Q: The target is a hemerythrin-like domain-containing protein from Betaproteobacteria: MAASSGTKARPARAPAPPVPPFEALDRTHARVIEVLGQFDRLLAHIDENGADEVARGSAAEILEFFNGHARQHHSDEERFVFPQLLAKGDAELVQSIKRLQQDHGWLEEDWLELAPQIEAIAEGYNWYDLVMLRHALPVFTALYYEHIGLEESLVYPAARRHHASLEEGAKSRG

The starting minibinder is: YRRGVRRRLERRLERIVEDYRRYRDETGDTATALALARDSFRRFFRSAKAVDPEVARYVFGRFVERLPPELKRHFEEVMRRV

Computed backbone of the complex, before any changes:
């Protein structure tokens, strides 16, 4: 039974979505927590010792991590984790993912404000603003912890279940 | 000191309202837009207050006074509870 008239051809079925790199995602969460602690210790170090060579090296590491690995991590979530859950998930899961997507925007906005200050420390300049950093870092940290918490408690488990069920379906056809 | 902190707080508050309006206008789902905005405001107020409660109450209070009634009522309630 073929549709003989006027119907638009549907696009070819999309390939199965790639499996999210869950181990790498978990490792990056651990790394974020570690680097946030390093950031807090950097500010304490500067209070006690000034922005010495130890502070400069620590700032450079923090800058590299958030400019690179942290951004890639959010991109990986938006590419590999969120889309299938947005299409299939129940209302609570979808609302949680919408919150996480907003969080990524706020985390980026916060980082764009922090990064020039951290770069100034890393480069040995003296125009960075410690008062601003002390007010901003705890807010940044709290958002990251809440963000990671929701991902690990609700969204990552749902994504693992979804992709496990896709793999079982593929095996039963074989 | 306070100028940089105030501007940063105000910028995020403006973003919360912009995100509320965008979601509402794009989806027509005002109830969800309010829920997301209220949650964002609560989390932000709580963390800002933990750092400096006087600055947080001042900046957030001034900002909320300028909001349309539907947002103002909800955000004032959050500030009372947190």
């Amino acid at each position: 039974m073929a549709a003989s008239s006027g119907t638009k051809a549907r696009p070819a079925r999309a390939p199965a979505p790639p499996v999210p790199p869950f181990e790498a995602l978990d490792r990056t969460h651990a790394r974020v927590i570690e680097v946030l602690g390093q950031f807090d210790r950097l500010l304490a170090h500067i209070d006690e010792n000034g922005a010495d060579e130890v502070a400069r090296g620590s700032a450079a590491e923090i800058l590299e991590f958030f400019n690179g690995h942290a951004r890639q991590h959010h991109s990986d979530e938006e590419r590999f984790v969120f889309p299938q859950l947005l299409a299939k998930g129940d209302a609570e899961l979808v609302q949680s993912i919408k919150r996480l997507q907003q969080d990524h925007g706020w985390l980026e906005e916060d980082w764009l404000e922090l990064a020039p200050q951290i770069e100034a420390i890393a480069e040995g300049y003296n125009w960075y603003d410690l008062v601003m950093l002390r007010h901003a870092l705890p807010v940044f940290t709290a958002l990251y912890y809440e963000h990671i918490g929701l991902e690990e408690s609700l969204v990552y488990p749902a994504a693992r279940r979804h992709h496990a069920s896709l793999e079982e379906g593929a095996k039963s056809r074989g | 000191y306070r100028r940089g902190v105030r501007r940063r707080l105000e910028r995020r508050l403006e973003r919360i309202v912009e995100d509320y309006r965008r979601y509402r206008d794009e989806t027509g789902d005002t109830a969800t837009a309010l829920a997301l905005a209220r949650d964002s405001f609560r989390r932000f107020f709580r963390s800002a207050k933990a750092v400096d409660p006087e600055v947080a109450r001042y900046v957030f209070g001034r900002f909320v006074e300028r909001l349309p009634p539907e947002l103002k009522r909800h955000f004032e309630e959050v500030m009372r509870r947190v």

A: All structures and binding effects here are computed and would need confirming by experiment.

Q: Does the binder variant p.Arg43Thr/p.Phe44Ile bind less or more avidly than the starting design?

A: Far less avidly, by prediction. In the binder's second helix, Arg43 forms salt bridges with target Asp103 and Glu146, and Phe44 rests against target Val139. The variant cannot be placed reliably on the target, and either substitution could be responsible. The starting design remains the current lead.

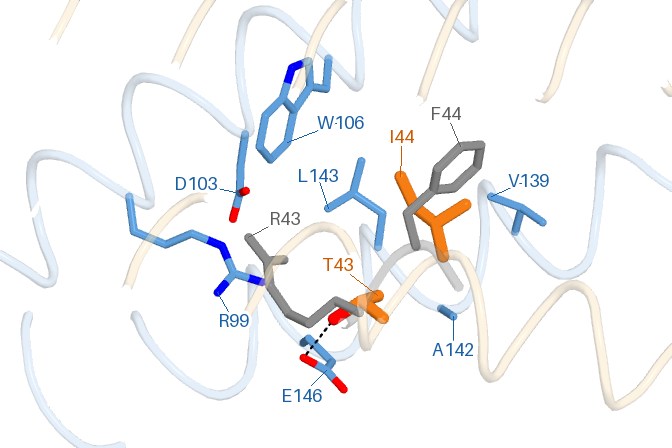
The p.Arg43Thr/p.Phe44Ile site, with old side chains gray, new ones orange, and target residues including Asp103, Val139 and Glu146 blue. Only one of the repeated predictions is pictured each time, with dashes for its possible hydrogen bonds; some don't hold up in repeat predictions, and the text doesn't count them.

Q: Is p.Leu36Tyr/p.Val51Glu a gain-of-binding variant?

A: No, it is predicted to lose binding. Binder position 36 moves from target Arg99 to Gln95, while Glu51 only grazes the surface where Val51 met target His135 and Pro138. The binder shifts, and its Arg8 loses a salt bridge to target Glu113. A charge may suit valine's largely nonpolar site poorly, but neither substitution is tested alone.

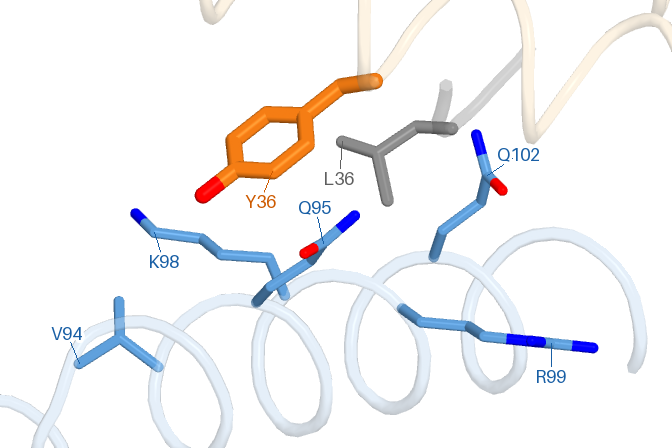
The p.Leu36Tyr site, with target Gln95, Lys98 and Arg99.

Q: Does p.Val5Leu/p.Arg8Lys make a better or a worse binder?

A: A far worse one, as modelled. In the binder's first helix, Val5 touches target His135, and Arg8 pairs with target Asp110 and Glu113. Both substitutions look conservative, yet together they leave no dependable bound structure from which to read a cause.

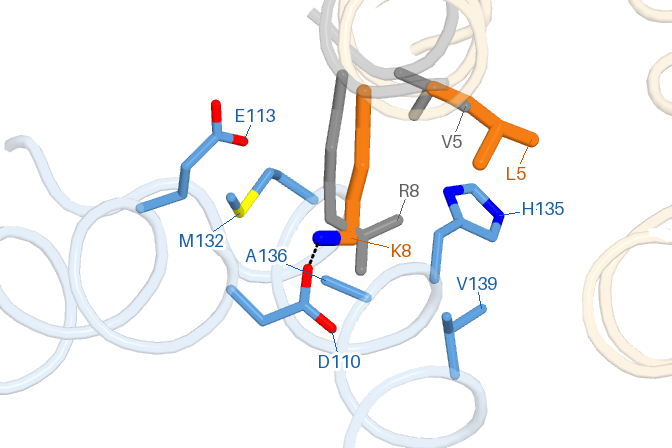
The p.Val5Leu/p.Arg8Lys site, with target Asp110, Glu113 and His135.

Q: What's the effect of p.Asp52Leu on binding?

A: Negative, and strongly so in the prediction. Asp52, in a binder loop, only brushes target His135. Leucine sits more fully against it, and binder Leu36 gains contact with target Gln95, so the contacts don't explain the loss.

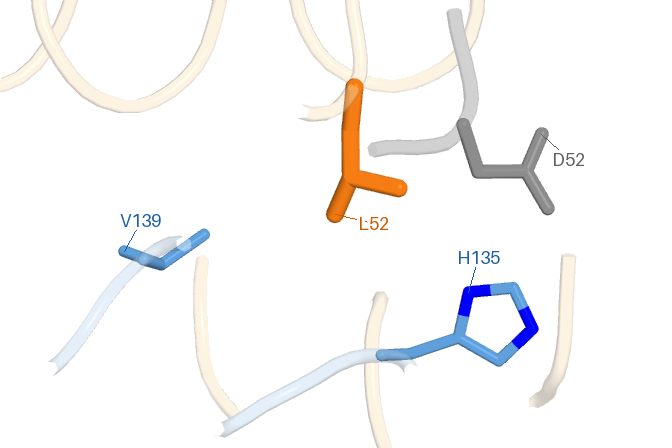
The p.Asp52Leu site, with target His135 and Val139.

Q: Does the p.Arg8Phe design bind less or more avidly than the current lead?

A: Far more avidly, by prediction. Binder position 8 gives up its salt bridges, but the ring still lies against target Asp110, Glu113 and Ala136 and also reaches Met132 and Val139. Binder Arg7 now pairs with target Glu113. Covering this nonpolar patch is probably worth more than the original charge pairs. This design becomes the current lead.

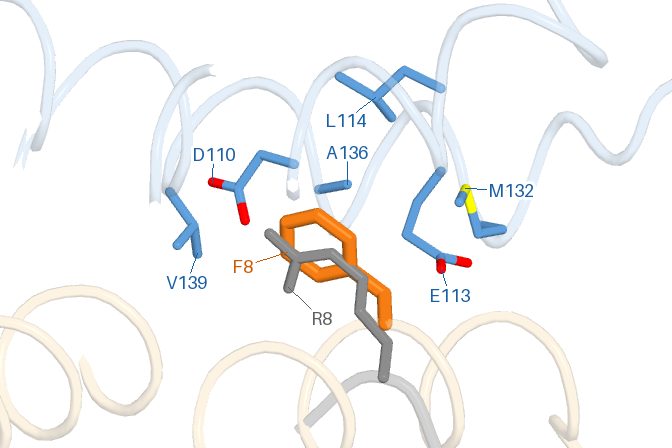
The p.Arg8Phe site, with target Asp110, Glu113, Met132, Ala136 and Val139.

Q: Should p.Arg11Asn/p.Asp52Gln be considered a gain-of-binding variant?

A: No, its computed binding falls. Binder Asn11 and Gln52 form hydrogen bonds to target Glu113 and His135, respectively, but the salt bridge from binder Arg11 to target Glu109 disappears. Losing a positive charge beside that acidic stretch may hurt, as may replacing the loop aspartate.

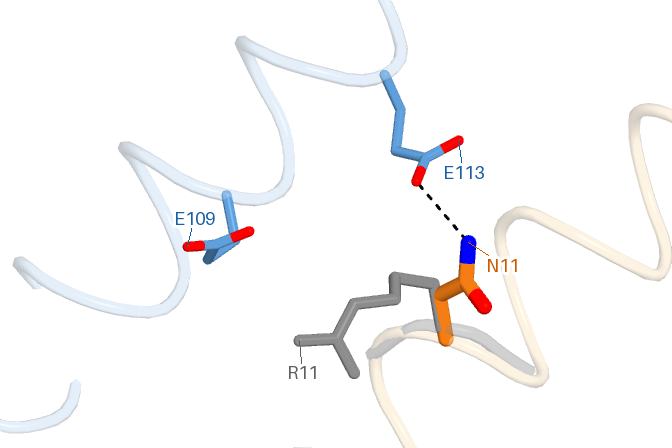
The p.Arg11Asn site, with target Glu109 and Glu113.

Q: Is the binder better or worse with p.Leu9Ala/p.Arg11Gln?

A: Worse, as modelled. Binder Gln11 hydrogen-bonds to target Glu113, again at the cost of the bridge to Glu109, and binder Ala9 loses leucine's faint touch on target His135. Both designs that replace Arg11 suggest its charge matters, though neither isolates it.

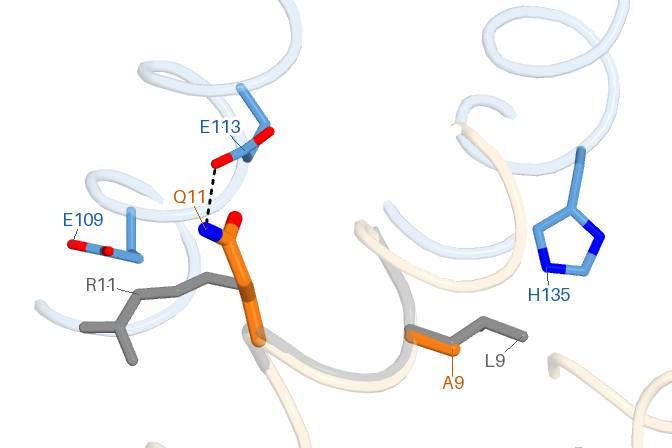
The p.Leu9Ala/p.Arg11Gln site, with target Glu109, Glu113 and His135.

Q: How does p.Val55Leu affect binding?

A: Neutral is the prediction. Val55, in the binder's third helix, leans on target His135, whereas leucine makes no lasting contact. That interaction seems to contribute little, and the current lead keeps valine.

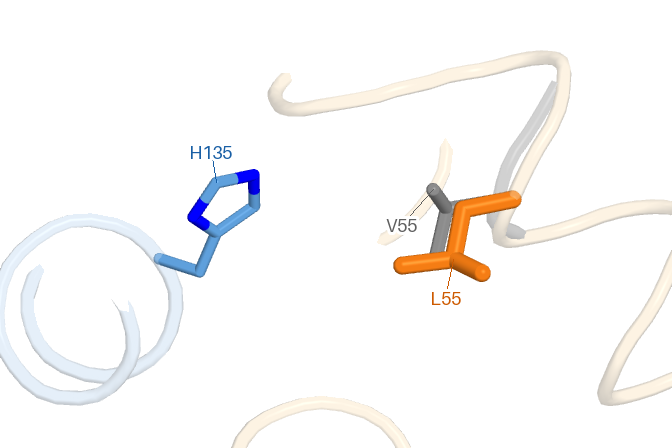
The p.Val55Leu site, with target His135.

Q: Does the p.Arg43Lys design bind less or more avidly?

A: It is expected to bind less avidly. Binder Lys43 touches target Glu146 but loses arginine's salt bridges to it and to Asp103, while staying near the target's positively charged Arg99. Charge alone seems insufficient; arginine's longer, forked side chain probably lets it engage both acids.

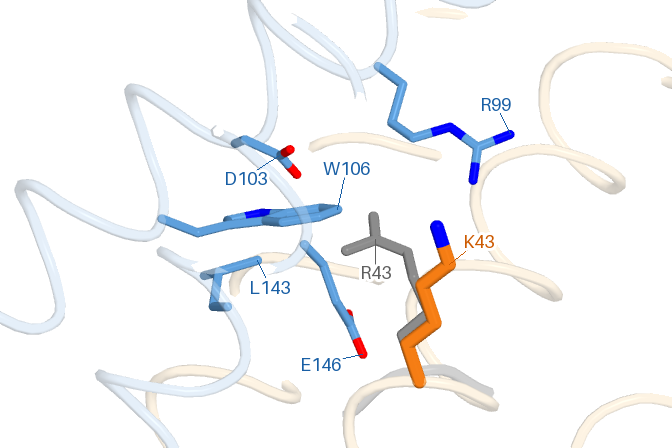
The p.Arg43Lys site, with target Arg99, Asp103 and Glu146.

Q: Does p.Ser40Trp count as a gain-of-binding variant?

A: No, predicted binding is about the same. Binder Trp40 keeps serine's contact with target Trp106 and adds Gln102, which also gains a hydrogen bond with binder Asp19. However, binder Leu36 and Asp39 let go of target Arg99. The changes may cancel out, and the current lead stands.

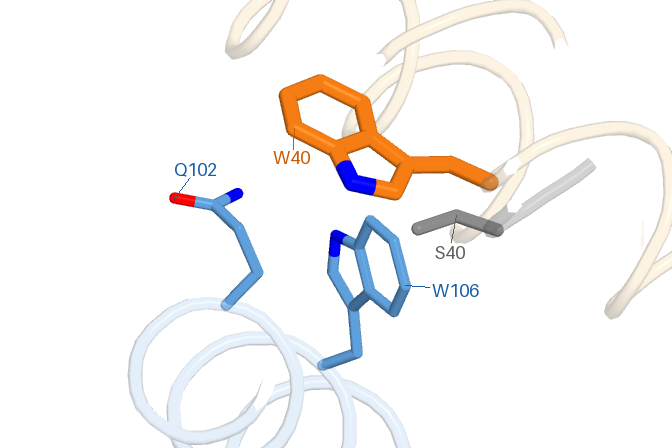
The p.Ser40Trp site, with target Gln102 and Trp106.

Q: Does p.Arg43His give a better or a worse binder?

A: A worse binder, by prediction. Binder His43 hydrogen-bonds to target Glu146, but the salt bridges to that residue and Asp103 are gone. Shorter and mostly uncharged, histidine apparently cannot span the pair.

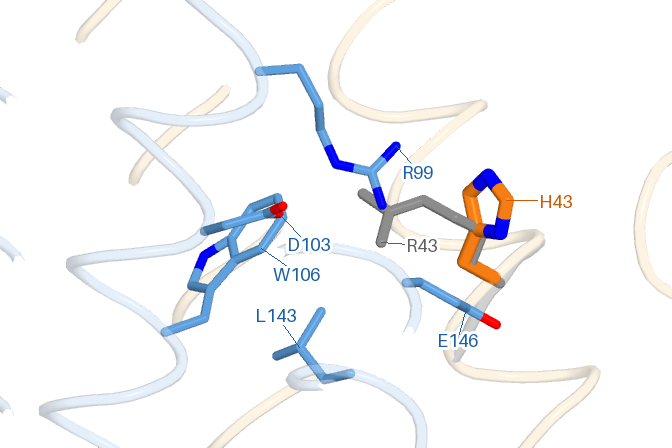
The p.Arg43His site, with target Arg99, Asp103 and Glu146.

Q: What's the effect of p.Ala48Gly?

A: Negative, with a large computed loss. Binder Ala48 only skims target Val139, but with glycine that touch fades, and binder Phe44 and Val51 lose target Val139 and Pro138, respectively. New contacts elsewhere, including hydrogen bonds to target Arg99, don't compensate. Glycine may loosen this particular stretch of the second helix.

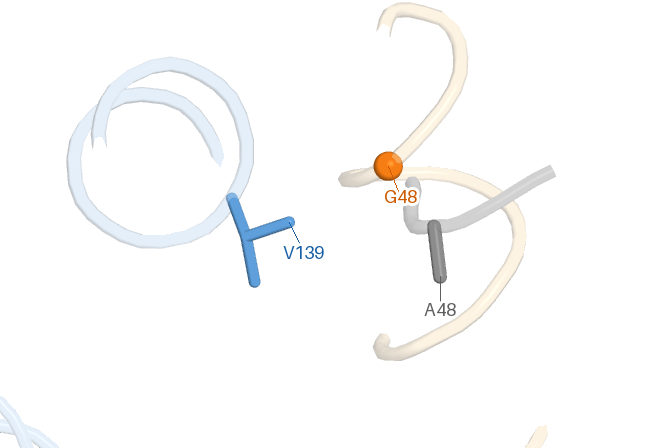
The p.Ala48Gly site, with target Val139.

Q: With p.Ser47Ala, is the target bound less or more avidly?

A: More avidly, as modelled. Binder Ser47 makes only glancing contact with target Val139 and Ala142. Alanine settles against target Leu143, as does binder Phe44, and binder Tyr23 gains a hydrogen bond to target Lys98. A small, helix-favoring methyl group plausibly suits this nonpolar surface better than a hydroxyl. The substitution joins Phe8 in the current lead.

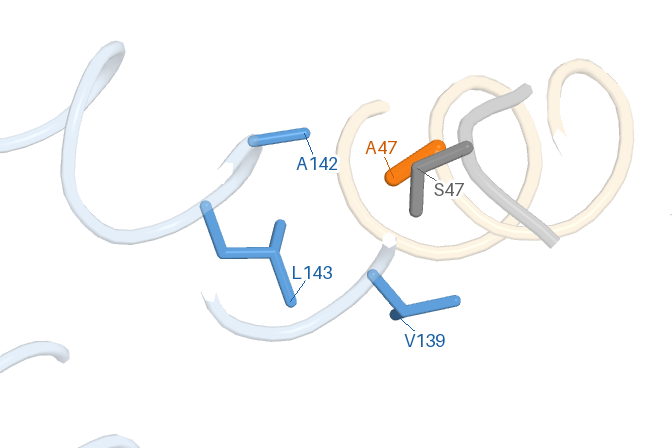
The p.Ser47Ala site, with target Val139, Ala142 and Leu143.

Q: Is p.Arg15Tyr/p.Ser40Asp a gain-of-binding variant?

A: No, it is expected to lose binding. Binder position 15 trades a salt bridge with target Asp110 for a hydrogen bond to Glu109. Binder Asp40 still meets target Trp106 but brings a negative charge near Asp103. Either change could weaken attraction to this acidic surface.

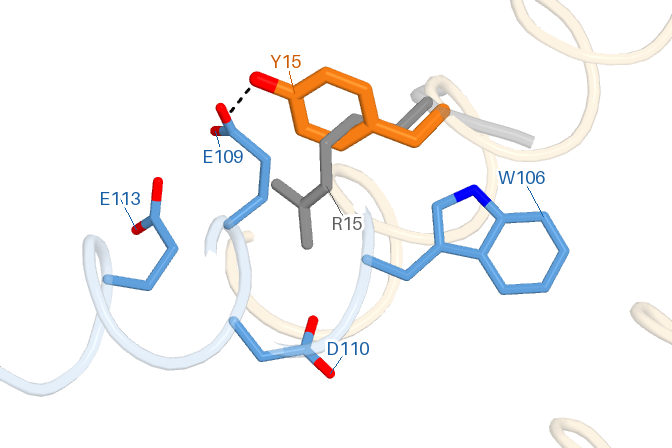
The p.Arg15Tyr site, with target Trp106, Glu109 and Asp110.

Q: Does p.Arg2His/p.Ser40Gly make the binder better or worse?

A: Better, by prediction, and both substitutions are kept. In the binder's opening loop, Arg2 has no consistent partner, whereas His2 hydrogen-bonds to target Asp129 and nestles against Val131 and Met132. Binder Gly40 retains little of serine's contact with target Trp106. The new contacts are histidine's, but the two contributions cannot be separated.

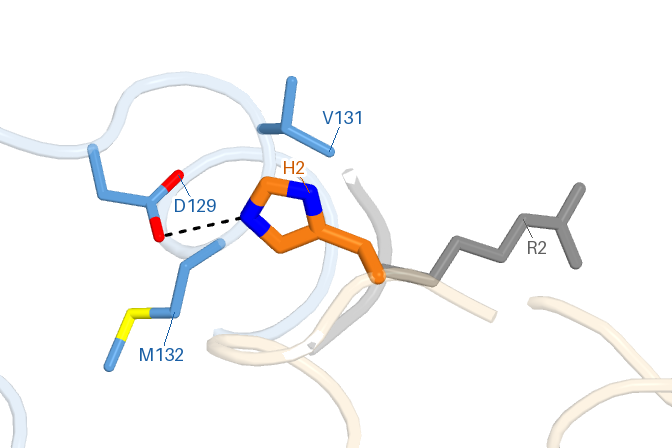
The p.Arg2His site, with target Asp129, Val131 and Met132.

Q: Which design is best overall?

A: The one carrying p.Arg2His/p.Arg8Phe/p.Ser40Gly/p.Ser47Ala, which has a confidently modelled interface and far better predicted binding than the start: YHRGVRRFLERRLERIVEDYRRYRDETGDTATALALARDGFRRFFRAAKAVDPEVARYVFGRFVERLPPELKRHFEEVMRRV

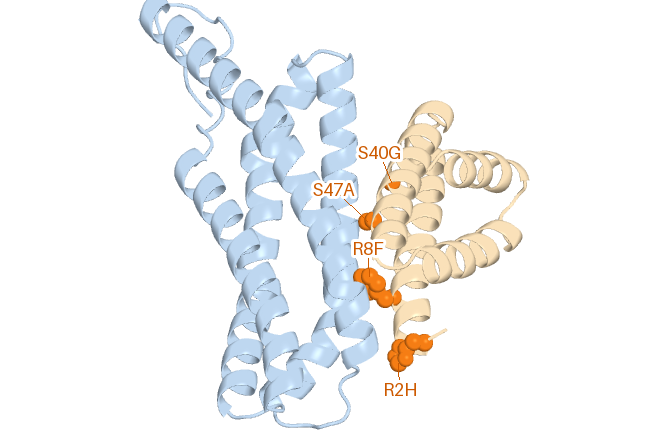
The final complex, with the target pale blue, the binder pale orange, and side chains that differ from the start as orange spheres.

Q: What does this target want from a binder?

A: The predictions favor covering its nonpolar patch, with an aromatic ring at binder position 8 against target Met132, Ala136 and Val139, and alanine at binder position 47, alongside Phe44, against target Leu143. They favor arginine at binder position 43, facing target Asp103 and Glu146, and less certainly at 11 and 15, along the target's acidic stretch from Glu109 to Glu113. Binder His2 and Gly40 are favored as a pair, and position 40 also tolerates bulk.

In the binder, they argue against lysine or histidine at 43, glycine at 48 and leucine at 52, even though the original Ala48 and Asp52 hardly touch the target before those substitutions. Acids at 40 or 51 also look unfavorable, though that evidence comes only from paired substitutions.